Q: The target is a MarR family DNA-binding transcriptional regulator from Alphaproteobacteria.

Target sequence: MIIENKRYALHDSIGYQATLTSRAFERRLEEGLRKLGLSRLGWCVLLAIGEEKRESPSEIASFIGVDRTATSRALKVMEANGLLTRAESHEDARRTDVALTPSGANLLTRAIAVARENSAHFNGKLRDDEKTKLSELLGKLRAGEDDSLLTNF

Starting antibody Fv, numbered sequentially along each chain: VH: QVHLQQSGAELLRPGTSVKMSCKASGYTSNIGLDGWTKQRPGHGLEWIGDIALFNGKTNYNEKFKGKATLTADKSSSTAYMQFSSLTSEDSAIYYCAREGDGPPELEIKEYWGQGTSVTVSS VL: DIILTQDELSNPVTSGESVSISCRSSKSLLDDDGEILLNWFLQRPGQSPQLLIYLDPDDSSGVSDRFSGSGSGTDFTLEISRVKAEDVGVYYCQQEDVSTSTFGGGTKLEIK

Folding the sequences together gives this model.
């Protein structure tokens, strides 16, 4: 009788495959963003302000899923580079609102085009029914899991 | 991995100028802030100024305004600092630093160059 | 202008003990959201400064869990537990805003 040793085939697991797929999406996106001179953190900040309309450092940090200190440093760097401004709120002079400059808005527009092209590249590998099914299945895998694990991008 | 390589040690005479460099490898962002810090022997850290890589905007510690000139070349990912009218008080190690530019889910670090030693002797 | 003041440690520290390093600011460092904008650096002998308290305290790959920062708007403390030989050096606090940056004078940590 020959007893075959079973081993965990990491590459066959859905979790590992999801990790590889996510890395592929992100690596290609980062390459596209690099051509604009934009890091992923910078992309997340632009998106939070310009598309998701988050106006305060706290709201931006919450949307991105990055701590407040890291968010504040990113905002300082981007403001110094002329991509956003910080100004007193029209509603509350004690509150500071973050807004994109015309330069920041232009960069966001170009970054969205990169993100859309990246999405089209991978989505083009699937039929519409396959995309719908995959989205449904990924949702089932996350159902009931702790939302505190959510991060963007 | 990001690495900041600073130009080599300088031995200079009073009244001359020096231009030192800070070249980043592995740094992908043009939306960075390159900061410069002075440290004389036996002394603490003293902020000189910074330069925004995307638009070239500079901020200077008032003490160094007119003394230090910061520039950057985005195409080579290199920042420069020039000191004019050197005196013995300019003898120090000069550091450049940049914030990390990795994905948001990764550890965010600040990267420092190895320092450029400047010696001004008569 | 913001001035950061750091006190000297009164005595050398025994290996394995805990130490507190203080930093006081001439102005509040709280932003409008109540967040503290202060960094801590360690400069070991012969080395460039190294950022300590920047990321999530649960990051075991970057900064040791033996380091903990706390503070109020003007008074800040860096706690170092179970001090080791590798902790020897000068500790600097730093504040940053959009147009300026300021370092404290430094606090030297020595082990007896």
């Amino acid at each position: 009788m020959i007893i075959e040793n079973k081993r965990y085939a990491l590459h066959d697991s859905i979790g590992y495959q999801a990790t590889l797929t996510s890395r592929a999406f992100e690596r290609r996106l980062e390459e596209g963003l690099r051509k604009l001179g934009l890091s992923r953190l910078g992309w997340c900040v632009l998106l939070a302000i310009g598309e998701e309309k988050r106006e305060s450092p706290s709201e931006i940090a919450s949307f991105i899923g990055v701590d407040r200190t890291a968010t504040s440093r990113a905002l300082k760097v981007m403001e110094a580079n002329g991509l956003l401004t910080r100004a007193e709120s029209h509603e509350d002079a004690r509150r500071t609102d973050v807004a994109l400059t015309p330069s920041g808005a232009n960069l966001l527009t170009r970054a969205i085009a990169v993100a859309r092209e990246n999405s089209a590249h991978f989505n083009g590998k699937l039929r519409d029914d396959e995309k719908t099914k995959l989205s449904e299945l990924l949702g089932k895998l996350r159902a009931g899991e702790d939302d505190s694990l959510l991060t963007n991008f | 991995q990001v690495h900041l390589q600073q130009s080599g040690a300088e031995l200079l005479r009073p009244g001359t100028s020096v231009k030192m460099s800070c070249k980043a490898s592995g740094y992908t962002s043009n939306i960075g802030l390159d900061g410069w810090t002075k440290q004389r022997p036996g002394h603490g850290l003293e902020w000189i100024g910074d330069i925004a890589l995307f638009n070239g905007k500079t901020n200077y510690n008032e003490k160094f305004k007119g003394k230090a000139t910061l520039t950057a070349d985005k195409s080579s990912s290199t920042a420069y600092m020039q000191f004019s009218s050197l005196t013995s008080e300019d003898s120090a190690i000069y550091y450049c630093a940049r914030e990390g530019d990795g994905p948001p889910e990764l550890e965010i670090k600040e990267y420092w160059g190895q320092g450029t030693s400047v010696t001004v002797s008569s | 202008d913001i001035i950061l003041t750091q006190d000297e440690l009164s005595n050398p520290v025994t290996s394995g003990e805990s130490v507190s390093i203080s930093c006081r600011s001439s102005k509040s460092l709280l932003d409008d959201d109540g967040e503290i904008l202060l960094n801590w650096f360690l400069q070991r002998p012969g080395q460039s400064p190294q950022l300590l308290i920047y990321l999530d305290p649960d990051d075991s790959s970057g900064v040791s869990d033996r380091f903990s920062g706390s503070g109020s708007g003007t008074d800040f403390t860096l706690e170092i537990s179970r001090v080791k030989a590798e902790d020897v050096g000068v500790y600097y606090c730093q504040q940053e805003d959009v147009s300026t940056s300021t370092f404290g004078g430094g606090t030297k940590l020595e082990i007896k």

A: All structures and changes in binding here are predictions, not measurements.

Q: What does heavy N to S at position 55 do?

A: Predicted binding is about the same, so the baseline stays. In CDR-H2, asparagine hydrogen-bonds to the backbone of target A80 and N81. Serine also bonds to both residues, so a smaller polar side chain seems sufficient.

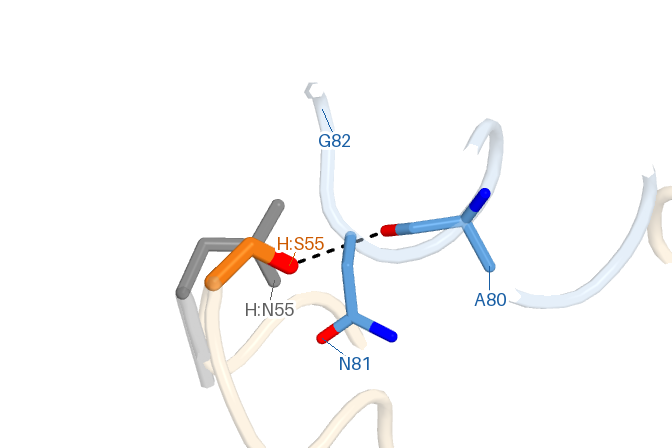
Heavy N to S at position 55 near target A80, N81 and G82, with the old side chain gray, the new one orange and target residues blue. Only one of the repeated predictions is pictured each time, with dashes for its possible hydrogen bonds; a bond that most other predictions lack is treated as absent in the text.

Q: And heavy F to L at position 54?

A: This is a better predicted binder and becomes the baseline. The CDR-H2 residue keeps its backbone hydrogen bond and packing with target N81, and now also reaches target L83. A branched aliphatic side chain may fit there better than a flat ring.

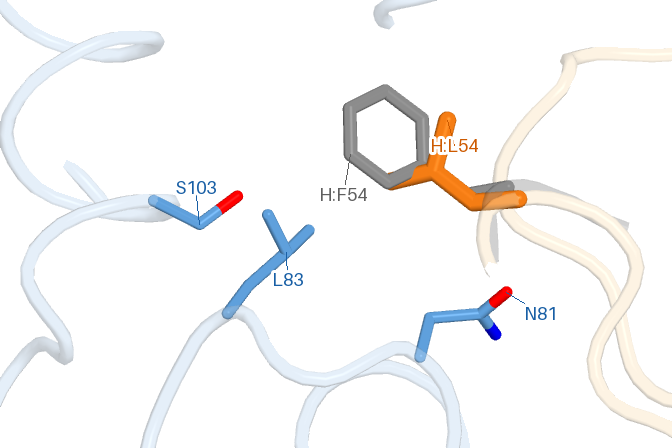
Heavy F to L at position 54, with target N81, L83 and S103.

Q: What about heavy Y to K at position 27, heavy S to H at 29 and light V to I at 98?

A: Predicted binding holds level, and none is kept. In CDR-H1, lysine gives up tyrosine's faint touch on target S39, while histidine lies against target R34, L38 and S39, which serine scarcely reached. Light I98 adds target A80 to valine's contact with E79. The extra packing brings no net gain.

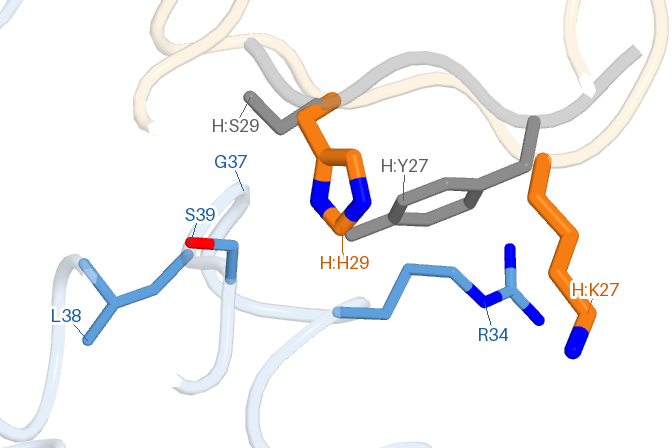
Heavy S to H at position 29 and Y to K at 27, with target R34, G37, L38 and S39.

Q: Heavy N to P at position 30?

A: The design is predicted to bind much as before and is set aside. Proline, which has no backbone NH, loses asparagine's main-chain hydrogen bond with target G37 but still rests against it. That bond appears dispensable.

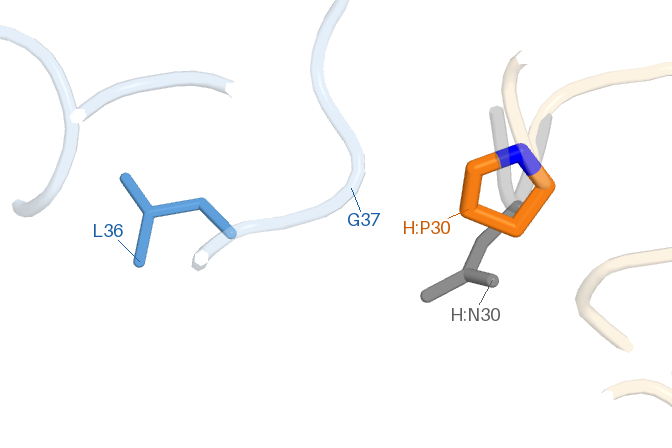
Heavy N to P at position 30, with target L36 and G37.

Q: Suppose heavy N to P at position 30 and N to S at 55 join light D to K at 32?

A: There is no clear predicted change, and the baseline stands. The heavy mutations behave as they do alone. In CDR-L1, aspartate contacts target R95 and hydrogen-bonds to T96, whereas lysine forms a salt bridge with target E88. With both charges nearby, this may be an even trade.

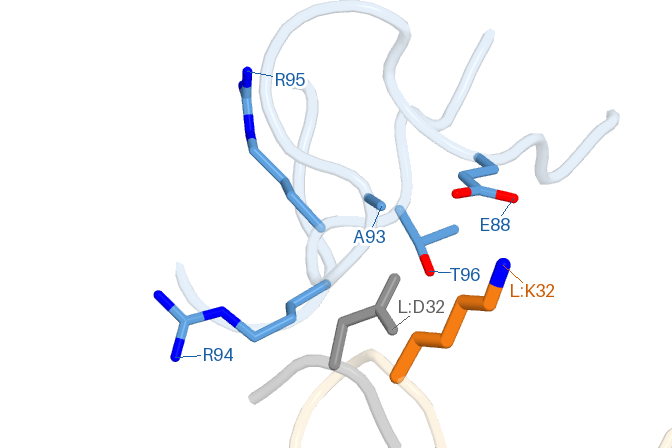
Light D to K at position 32, with target E88, R94, R95 and T96.

Q: How do heavy L to F at position 33, heavy A to E at 52 and light D to I at 32 fare?

A: They make a far poorer predicted binder and are dropped. In the baseline, heavy L33 meets target V77, heavy A52 sits against target A80 and N81, and light D32 bonds to target T96. The variant has no reliable pose. Larger side chains might crowd the target's helix, but no one mutation can be blamed.

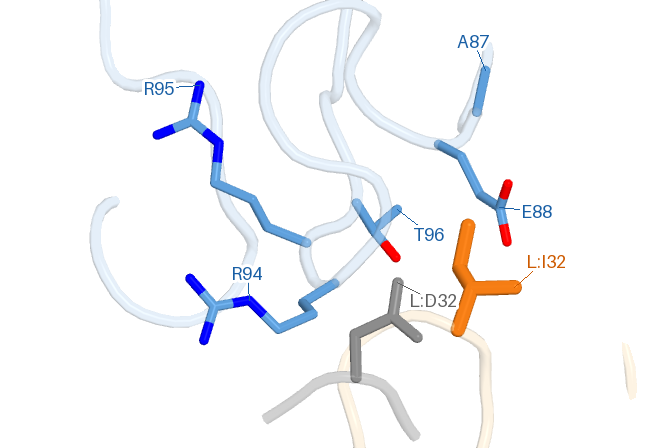
Light D to I at position 32, overlaid on the baseline pose, with target E88, R95 and T96.

Q: What about heavy S to R at position 29, I to A at 31 and E to V at 107?

A: This design is predicted to bind far worse and is discarded. Heavy S29 and E107 only graze the target, but heavy I31 nestles among target L38, M78, N81 and L83. Alanine would plausibly leave that largely hydrophobic patch unfilled, though the pose is too uncertain to tell and the mutations come together.

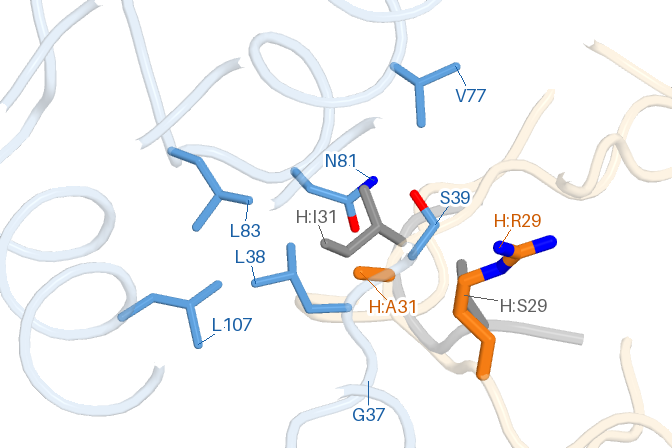
Heavy I to A at position 31 and S to R at 29, with target L38, S39, N81 and L83.

Q: Heavy P to I at position 103 and P to L at 104, with light D to N at 32?

A: Predicted binding is essentially unchanged, so none carries forward. Neither CDR-H3 proline has a lasting contact; leucine now meets target E30, and isoleucine brushes target E30 and R40. Light N32 loses aspartate's hold on target R95 and T96. The gains and losses may be minor or may cancel.

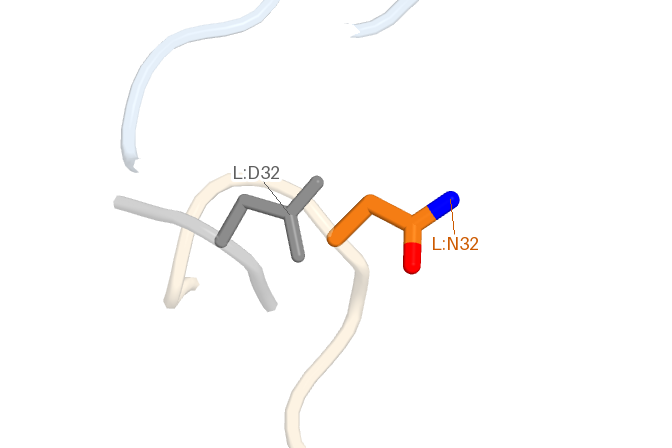
Light D to N at position 32, with the old binder overlaid on the new pose and no target residue near enough to draw.

Q: And heavy S to Y at position 29, heavy A to L at 52 and light D to E at 97?

A: The result is a poorer predicted binder, and the baseline remains. Heavy S29 and light D97 have only glancing contacts, and the variant cannot be placed with confidence. Both designs that enlarge heavy A52 fare worse, hinting at limited room beside target A80 and N81, although neither isolates that mutation.

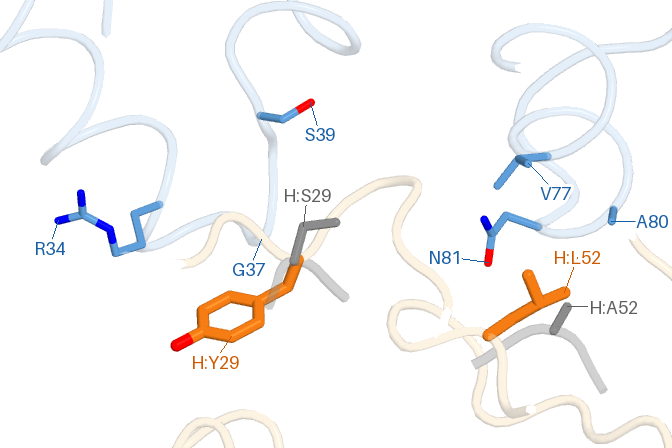
Heavy A to L at position 52 and S to Y at 29, with target G37, S39, A80 and N81.

Q: What happens with light L to D at position 37?

A: The prediction barely moves, and leucine stays. This CDR-L1 residue only skims target S72, and aspartate finds no steady partner, so the position seems peripheral.

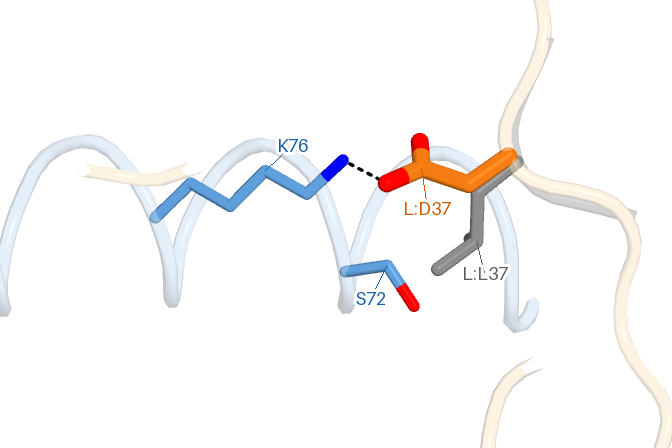
Light L to D at position 37, with target S72 and K76.

Q: Heavy Y to S at position 27?

A: It is neither a better nor a poorer predicted binder, and is not kept. Serine loses the ring's slight contact with target S39, which apparently contributes little.

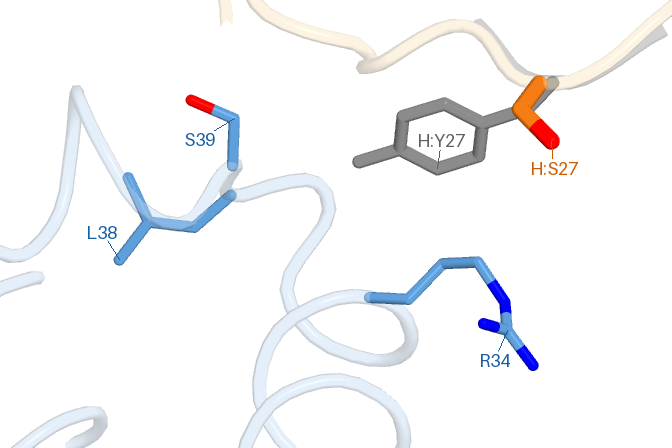
Heavy Y to S at position 27, with target R34, L38 and S39.

Q: How about heavy L to F at position 106, light D to R at 59 and light S to Y at 101?

A: Together they are predicted to bind better, and all enter the baseline. In CDR-H3, phenylalanine keeps leucine's hydrophobic contacts with target L41 and V66 but leaves R40. In CDR-L3, tyrosine hydrogen-bonds to target K76, where serine had no stable contact. Light position 59 has no steady partner either way. Either ring could help, but the credit cannot be divided.

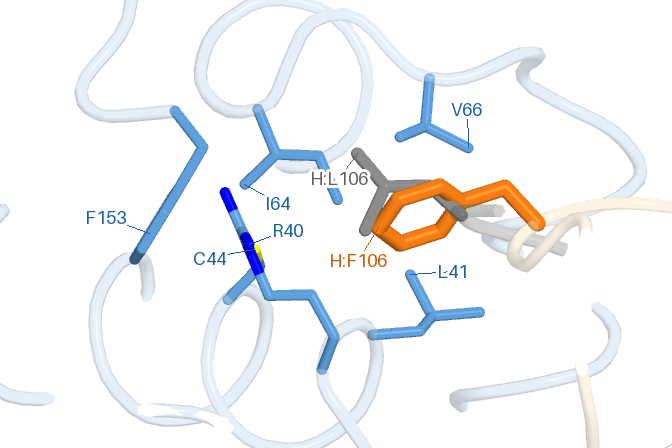
Heavy L to F at position 106, with target R40, L41, C44 and V66.

Q: Heavy L to T at position 53, heavy I to V at 108 and light E to D at 96?

A: Predicted binding is comparable, and the baseline is retained. Heavy position 53 bonds to target N81 through its backbone, which threonine preserves. Heavy position 108 shifts from target T69 and A70 to R73 and A74. Light D96 packs less than glutamate but keeps the salt bridge with target K76.

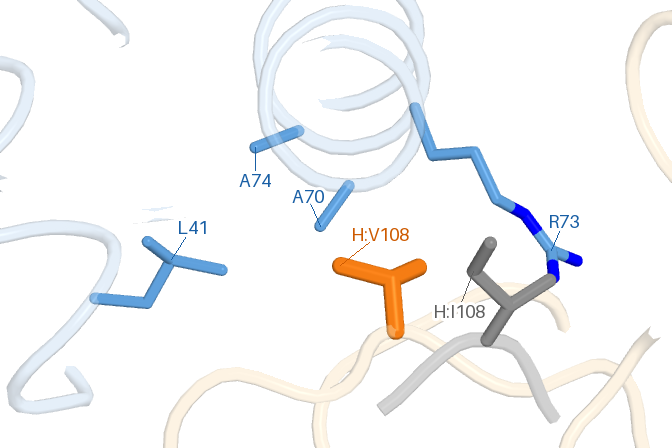
Heavy I to V at position 108, with the old binder overlaid on the new pose and target L41, A70, R73 and A74.

Q: And heavy G to A at position 32, E to L at 99 and E to S at 105?

A: This gives a better predicted binder, and all three are kept. Alanine preserves glycine's backbone bond to target N81. Leucine loses the salt bridge with target R73 but still lies against R73 and V77, whose nonpolar surfaces may suit it. Serine gives up contact with target R40 and removes a negative charge near target E30, possibly easing repulsion. Their separate effects are unknown.

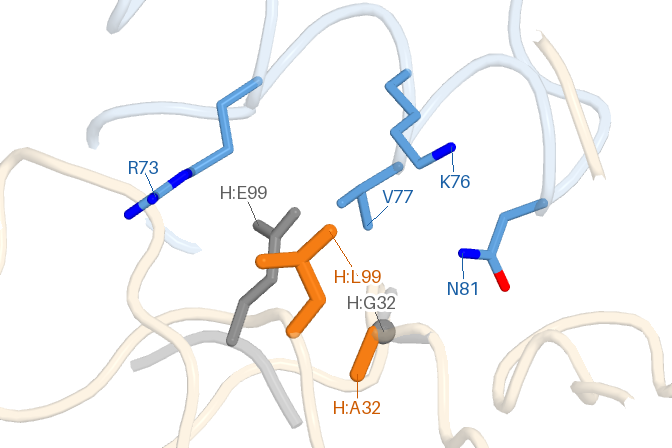
Heavy E to L at position 99 and G to A at 32, with target R73, K76, V77 and N81.

Q: Which design is best overall?

A: That last one, which is predicted to bind far better than the start, with a moderately confident interface. It carries heavy A32, L54, L99, S105 and F106, and light R59 and Y101.

Final sequence: VH: QVHLQQSGAELLRPGTSVKMSCKASGYTSNIALDGWTKQRPGHGLEWIGDIALLNGKTNYNEKFKGKATLTADKSSSTAYMQFSSLTSEDSAIYYCARLGDGPPSFEIKEYWGQGTSVTVSS VL: DIILTQDELSNPVTSGESVSISCRSSKSLLDDDGEILLNWFLQRPGQSPQLLIYLDPDRSSGVSDRFSGSGSGTDFTLEISRVKAEDVGVYYCQQEDVSTYTFGGGTKLEIK

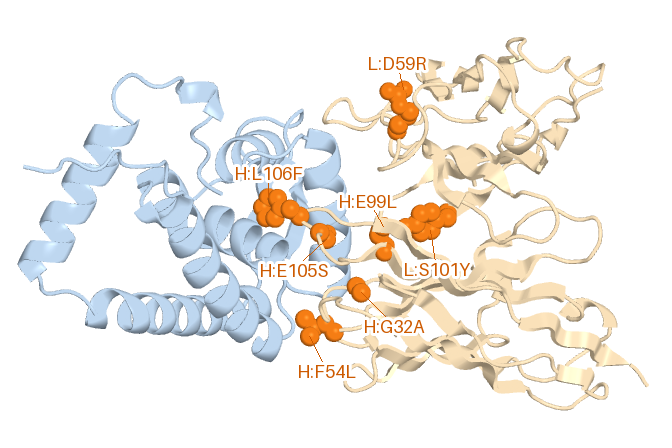
The final complex, with the target pale blue, the binder pale orange and side chains that differ from the start as orange spheres.

Q: What does this target want from a binder?

A: The predictions favor hydrophobic side chains at heavy 31, against target V77, M78 and L83; at heavy 54, where leucine is the only isolated gain; at heavy 99, beside target R73 and V77; and at heavy 106 and 108, around target L41. Backbone hydrogen bonds from heavy 32, 53 and 54 hold target N81. On the light chain, the favored design places acidic residues at 33 and 35 for target R68, and an acid at 96 and tyrosine at 101 for target K76.

Heavy 27, 30 and 55 and light 37 tolerate the substitutions tried. On the weaker evidence of combined mutations, the predictions argue against shrinking heavy I31, enlarging heavy L33 or A52, or leaving an acid near target E30.